Designing a nanobody against a DUF5675 protein

The target is a DUF5675 domain-containing protein from Gammaproteobacteria.

Target sequence: MKLTRLKTSERGTFGKIQLPSGAVLSTLELPWLNNQRQISCIPASIYQCNIVNSPKFGRVYQVKDVPNRSHILIHAGNWTKDTQGCILVGMSNNDTQLFESRKALNLLMNELNGQSFKLEVIEAYE

Starting nanobody, numbered sequentially along the chain: QVQLVESGGGLVQAGGSLRLSCAVSGRTSSIDFVGWFRQAPGKEREFVAGIFSLIGTTYVADSAKGRFTISRDNAKNSVYLQMDSLKPEDTALYYCAALKIRPSPGTSPSNPSDYWGQGTQVTVSS

Modelled complex:
Amino acid sequence: MKLTRLKTSERGTFGKIQLPSGAVLSTLELPWLNNQRQISCIPASIYQCNIVNSPKFGRVYQVKDVPNRSHILIHAGNWTKDTQGCILVGMSNNDTQLFESRKALNLLMNELNGQSFKLEVIEAYE
Amino acid sequence: QVQLVESGGGLVQAGGSLRLSCAVSGRTSSIDFVGWFRQAPGKEREFVAGIFSLIGTTYVADSAKGRFTISRDNAKNSVYLQMDSLKPEDTALYYCAALKIRPSPGTSPSNPSDYWGQGTQVTVSS
């Protein structure tokens, strides 16, 4: 699965994630601020993602082995204030927020069906 | 090219208050975020609070929420950290840092360094 970061500013890092079916969802992450905990998105790389049960978010995927980061999840949220470095998914975006994040997460979870996967995070700004 | 001068540290009793100042000079147009970080002996440096330059969105670490407030004075190019209800575990060297939003370091290792101040000591006695 590939996550492509397309636009970044203090409003966040907007991108797209392609599901195995070819369906495409919008993504939102924090801007890159030197991998600092709580304020930065994660490094562009390839990550193993496994299902976990989060006390706060329930059954979601965790992005594993992120350098100097822990508990990086793919979860619901429409704004950068909803994340401290996790990846948010949505049905669409307007370059300020995501829309229908819960619906998008449900589609992702249903399609992956608890199976582990590799997430390639790439940047294609401009 | 960017200079950061911290002030306002010192020794304070538990429950007391301090106000840290960070004066930012030089090419301030190249800065997207000014933040406070701290490092206690034997611990990793951690984010405390920060503010974005354009919109002025603020972020405060979980350990400081409700006790610390970040603000800025654009006329003086200064960022302030108001620290209230101080605890002995807040004892650390506090750094001001100026960061630029940029692509994460994928295959390009040559991003300019962020700018860091020398630090100001905060010591909270019980």

Every structure and binding outcome here is a computer prediction, not a measurement.

Could S104D, in the binder's CDR3 loop, weaken the interaction? Unlikely; predicted binding stays similar. Serine rests against target W32 and hydrogen bonds to target E123 and the backbone of A44, whereas aspartate keeps no stable contact. The serine's contacts therefore seem dispensable here. The starting sequence remains the working design.

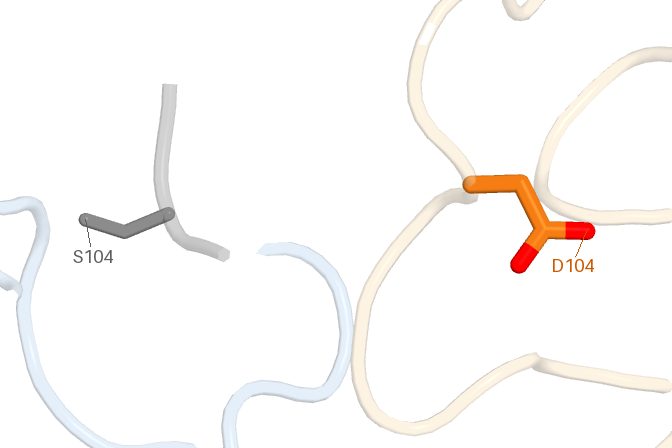
S104D, with the old binder overlaid on the new pose, the old side chain gray and the new orange; target residues, blue in close-ups, are too distant to appear here. These views use one predicted model apiece and draw its polar contacts as dashes; the description keeps to bonds found in a majority of the models.

How does D114R, also in CDR3, look for binding? Poor; modelled binding deteriorates. Aspartate hydrogen bonds to target N34, while arginine only grazes N34 and its neighbor Q36. Binder E44 also loses its salt bridge to target R37. A short hydrogen bond acceptor probably suits this spot better than a long, positive side chain, and D114 stays.

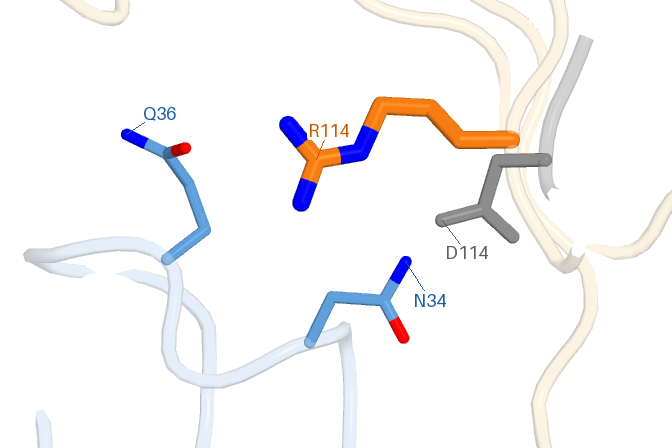
D114R beside target N34 and Q36.

What is the expected outcome of S104Q with P105R in CDR3? Probably improved binding. Glutamine gives up one hydrogen bond to target E123 but keeps serine's other contacts and reaches target P43. Position 105 trades packing against target W32 for a backbone hydrogen bond to E123, plausibly because arginine has the backbone NH that proline lacks. Elsewhere, binder S113 gains a bond to target N34, and binder F33 leaves target L33. Neither mutation can take sole credit, and both enter the working design.

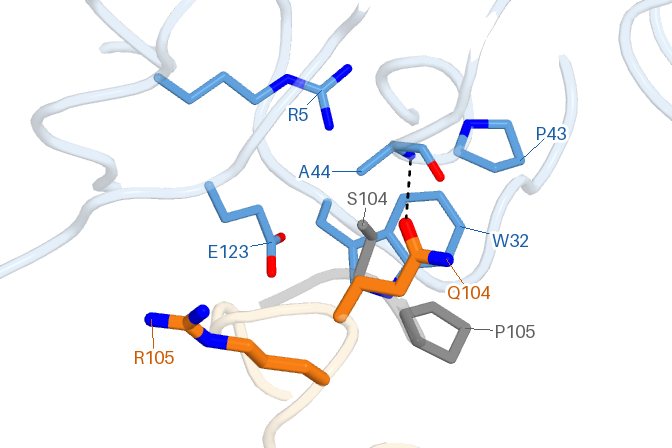
S104Q and P105R with target R5, W32, P43, A44 and E123.

Is a variant with L54V in CDR2 and I101R in CDR3 likely to gain or lose affinity? It is predicted to lose. Valine preserves the backbone hydrogen bond to target E10. Arginine reaches target T8 but gives up isoleucine's packing against E10, and binder R105 loses its bond to target E123. Position 101 may prefer a compact hydrophobic residue, though valine could share the blame. Both are dropped.

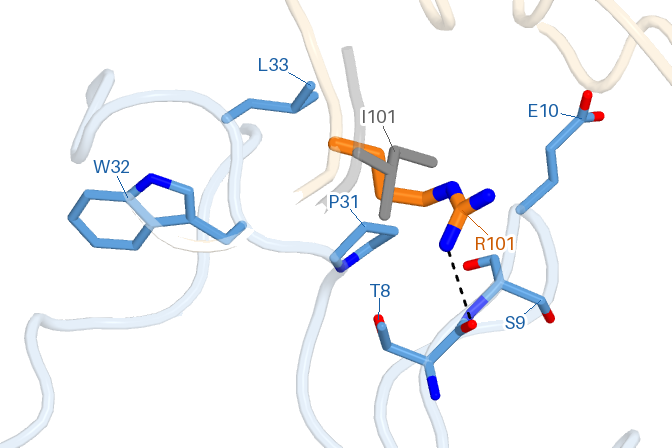
I101R among target T8, S9, E10, P31, W32 and L33.

Would ordering F33I, in CDR1, give us a better binder? No, the prediction is a worse one. Phenylalanine lies against target I39; isoleucine meets target L33 instead, and binder F52 loses touch with target P31. The broad ring may both cover this hydrophobic patch and support its neighbor, so we keep F33.

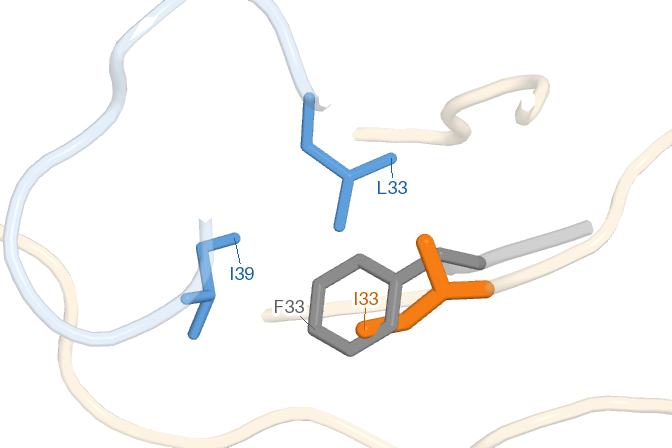
F33I with target L33 and I39.

Could L54Y in CDR2 with R102W in CDR3 weaken the interaction? Yes, it is expected to. Tyrosine adds packing against target E10. Where arginine only brushed target W32, tryptophan forms a backbone hydrogen bond with it and leans on target Y125. However, binder R105 and S113 lose their bonds to target E123 and N34. Accommodating the rings may cost more than it returns, and neither is kept.

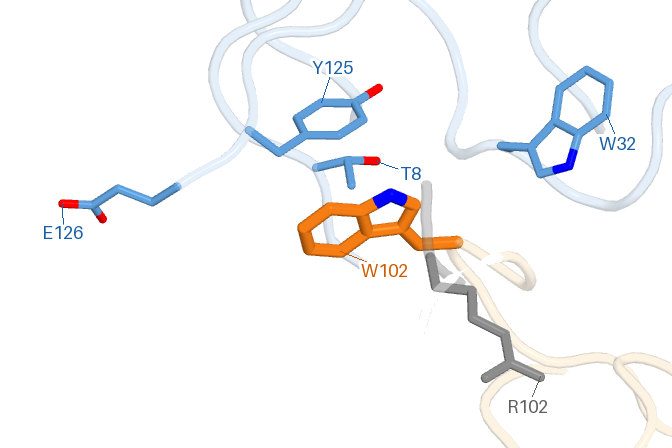
R102W with target T8, W32, Y125 and E126.

How does F52R in CDR2 with L99V in CDR3 look? Very poor; predicted binding deteriorates sharply. Binder F52 covered target E10, P31 and L33, and binder L99 also met L33. The variant cannot be placed reliably, so its contacts are unknown. Adding charge while removing hydrophobic bulk plausibly spoils this patch. The working design stands.

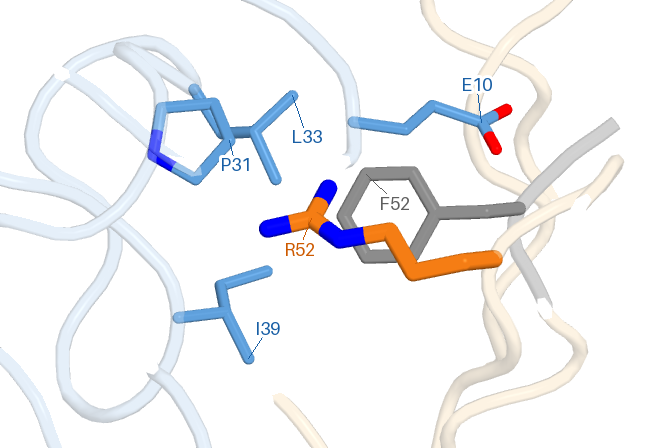
F52R with target E10, P31, L33 and I39.

What should we expect from F52Y in CDR2 with Q104S in CDR3? Probably unchanged binding, by the computation. Tyrosine covers the same target residues as phenylalanine, as one might expect of a similar ring. Serine gives up target P43 and regains a hydrogen bond to target E123. This hints that P105R mattered more in the third round, though no variant isolates it. F52 and Q104 remain.

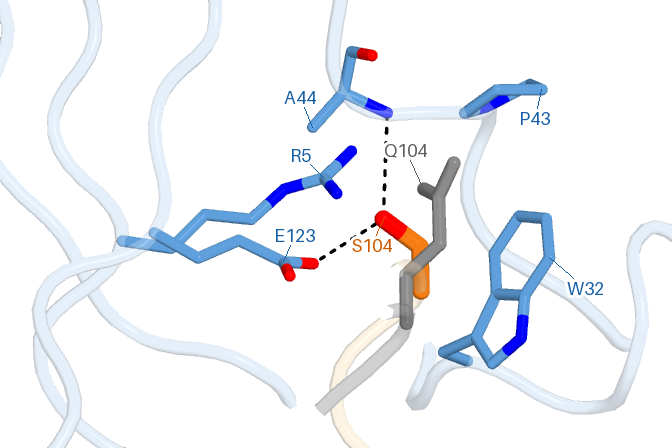
Q104S with target R5, W32, P43, A44 and E123.

Is S113K, in CDR3, likely to gain or lose affinity? Likely neither; modelled affinity holds. Serine's hydrogen bond to target N34 disappears, and lysine finds no lasting partner. That bond appears to add little, perhaps because binder D114 already engages N34. The mutation is set aside.

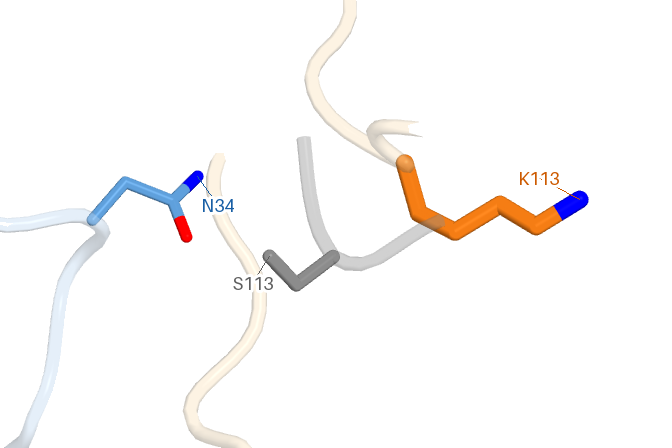
S113K near target N34.

Would ordering L99F, in CDR3, give us a better binder than we have now? Yes, a better one is predicted. Leucine touched only target L33, whereas phenylalanine spans L33, Q36 and I39. Around it, binder F33, F37 and D114 gain packing against target L33, I39 and N34, respectively. The larger ring seems to fill space along this target loop and help its neighbors settle. F99 joins the working design.

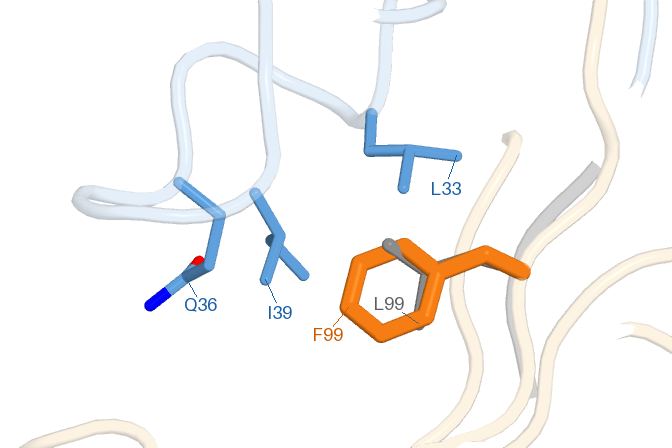
L99F with target L33, Q36 and I39.

Could F99M with D114K, both in CDR3, weaken the interaction? Yes, the modelled interaction weakens. Methionine retains only target L33, and lysine merely skims target N34 and Q36, losing aspartate's hydrogen bond. A new salt bridge from binder R105 to target E123 apparently cannot compensate. Both losses echo earlier rounds, but their shares cannot be separated. Neither mutation is adopted.

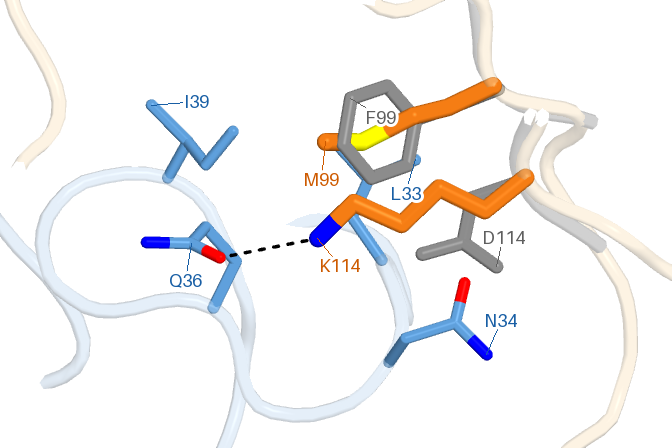
F99M and D114K with target L33, N34, Q36 and I39.

How does the CDR3 pair I101T and Q104I look for binding? Very poor; computed binding falls steeply. Threonine abandons target S9, E10 and P31 and scarcely reaches W32, while isoleucine at 104 holds none of glutamine's contacts. Binder R105 loses its bond to target E123, although binder G56 and T57 gain bonds to E10. Since position 104 shed its contacts harmlessly in the first round, suspicion leans toward I101T, without proof. Both are discarded.

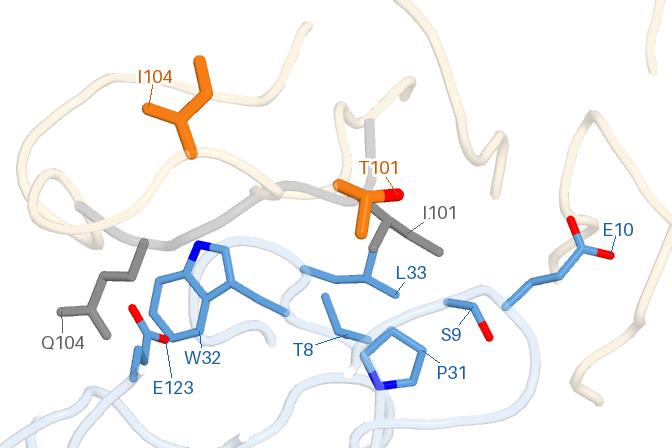
I101T and Q104I with target residues including S9, E10, P31, W32 and E123.

What is the expected outcome of F99L with P103A in CDR3? Probably diminished binding. Alanine still meets target Y125, as proline did, but leucine keeps only target L33, letting go of Q36 and I39. This mirrors the gain from L99F and points to the missing ring, though losing proline's rigidity may contribute. We retain F99 and P103.

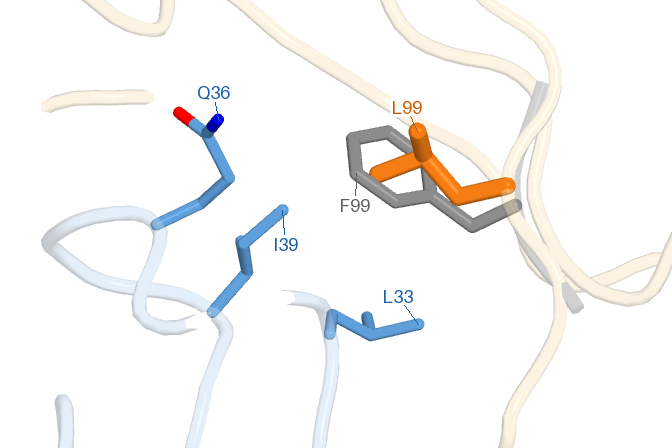
F99L with target L33, Q36 and I39.

Is a variant with D32Y and F33D in CDR1 likely to gain or lose affinity? It is predicted to lose a great deal. Binder D32 sat near the like charge of target E10, and binder F33 covered target L33 and I39. No dependable arrangement emerges for the variant. Aspartate facing those hydrophobic residues is a plausible cause, but the bulky tyrosine may also interfere. Neither goes forward.

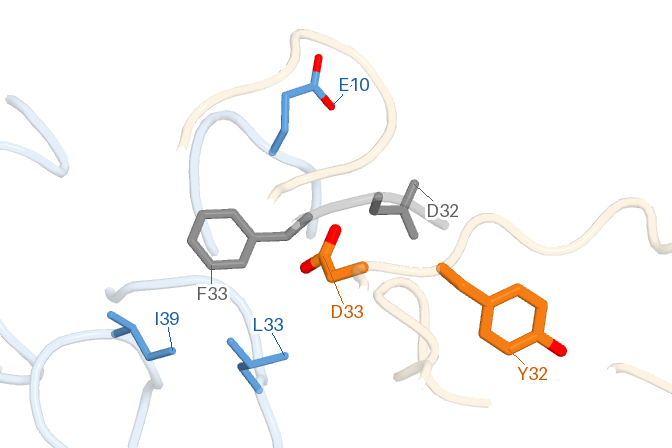
D32Y and F33D with target E10, L33 and I39.

Would ordering D32N in CDR1 with K100R in CDR3 give us a better binder? Yes, according to the prediction. Asparagine is about the size of aspartate but neutral, and it hydrogen bonds to and nestles against target E10, where two negative charges had been close. Arginine, like lysine, only brushes target W32 and L33. The contacts favor D32N as the explanation, though it is not tested alone. Both enter the working design.

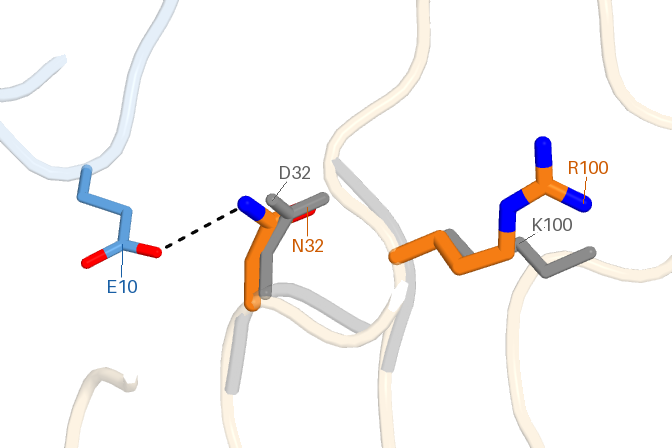
D32N and K100R with target E10.

Could F99Y, in CDR3, weaken the interaction? Unlikely; it is expected to stay similar. Tyrosine keeps target L33 and I39 but loses Q36, while binder Y59 picks up target K81. An aromatic ring across the two hydrophobic residues seems to be the useful feature. The working design keeps F99.

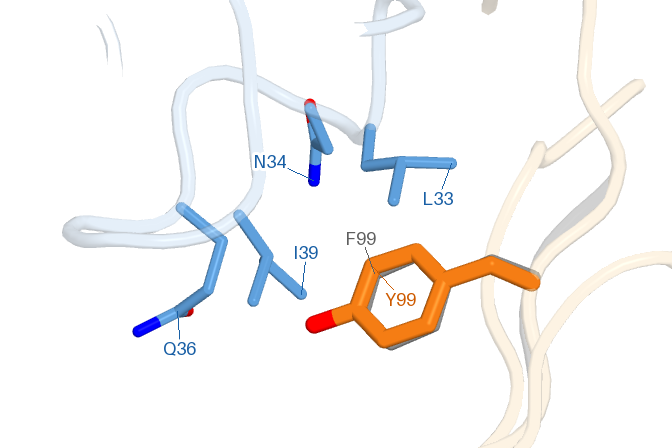
F99Y with target L33, N34, Q36 and I39.

The best design overall carries D32N, L99F, K100R, S104Q and P105R. It is predicted to bind far better than the start, with a confidently modelled interface.

Final sequence: QVQLVESGGGLVQAGGSLRLSCAVSGRTSSINFVGWFRQAPGKEREFVAGIFSLIGTTYVADSAKGRFTISRDNAKNSVYLQMDSLKPEDTALYYCAAFRIRPQRGTSPSNPSDYWGQGTQVTVSS

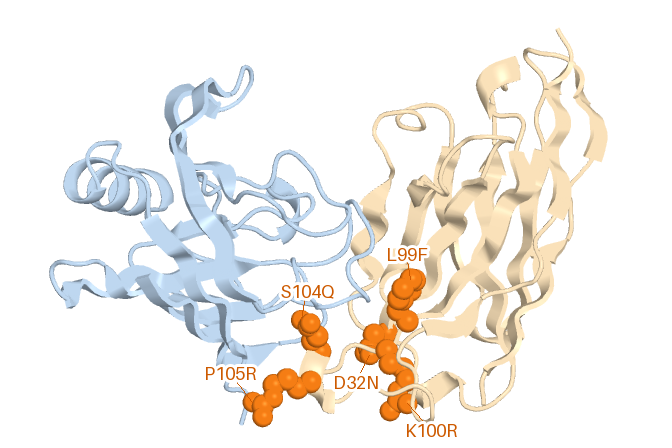
The whole final complex, with the target pale blue, the binder pale orange and side chains that differ from the start as orange spheres.

So what does this target want from a binder? The predictions favor aromatic rings against the loop bearing its P31, L33 and I39: phenylalanine at binder position 33, and phenylalanine or tyrosine at 52 and 99. Near target E10, they favor neutral asparagine at binder position 32 and hydrophobic isoleucine at 101, alongside backbone hydrogen bonds from binder L54 and I55. Target N34 is best served by aspartate at binder position 114. Binder Q104 with R105 suits the region around target W32 and E123, possibly through the backbone bond from 105, while the hydrogen bond from binder S113 appears optional.

The predictions argue against charge or smaller side chains in the aromatic cluster, positive residues at 114, and probably negative charge beside target E10. Several of these preferences rest on paired mutations and remain inferences. Added bulk is favored at 99, where neighboring residues gain packing too, but not at 54 and 102 together, where new contacts come with weaker predicted binding.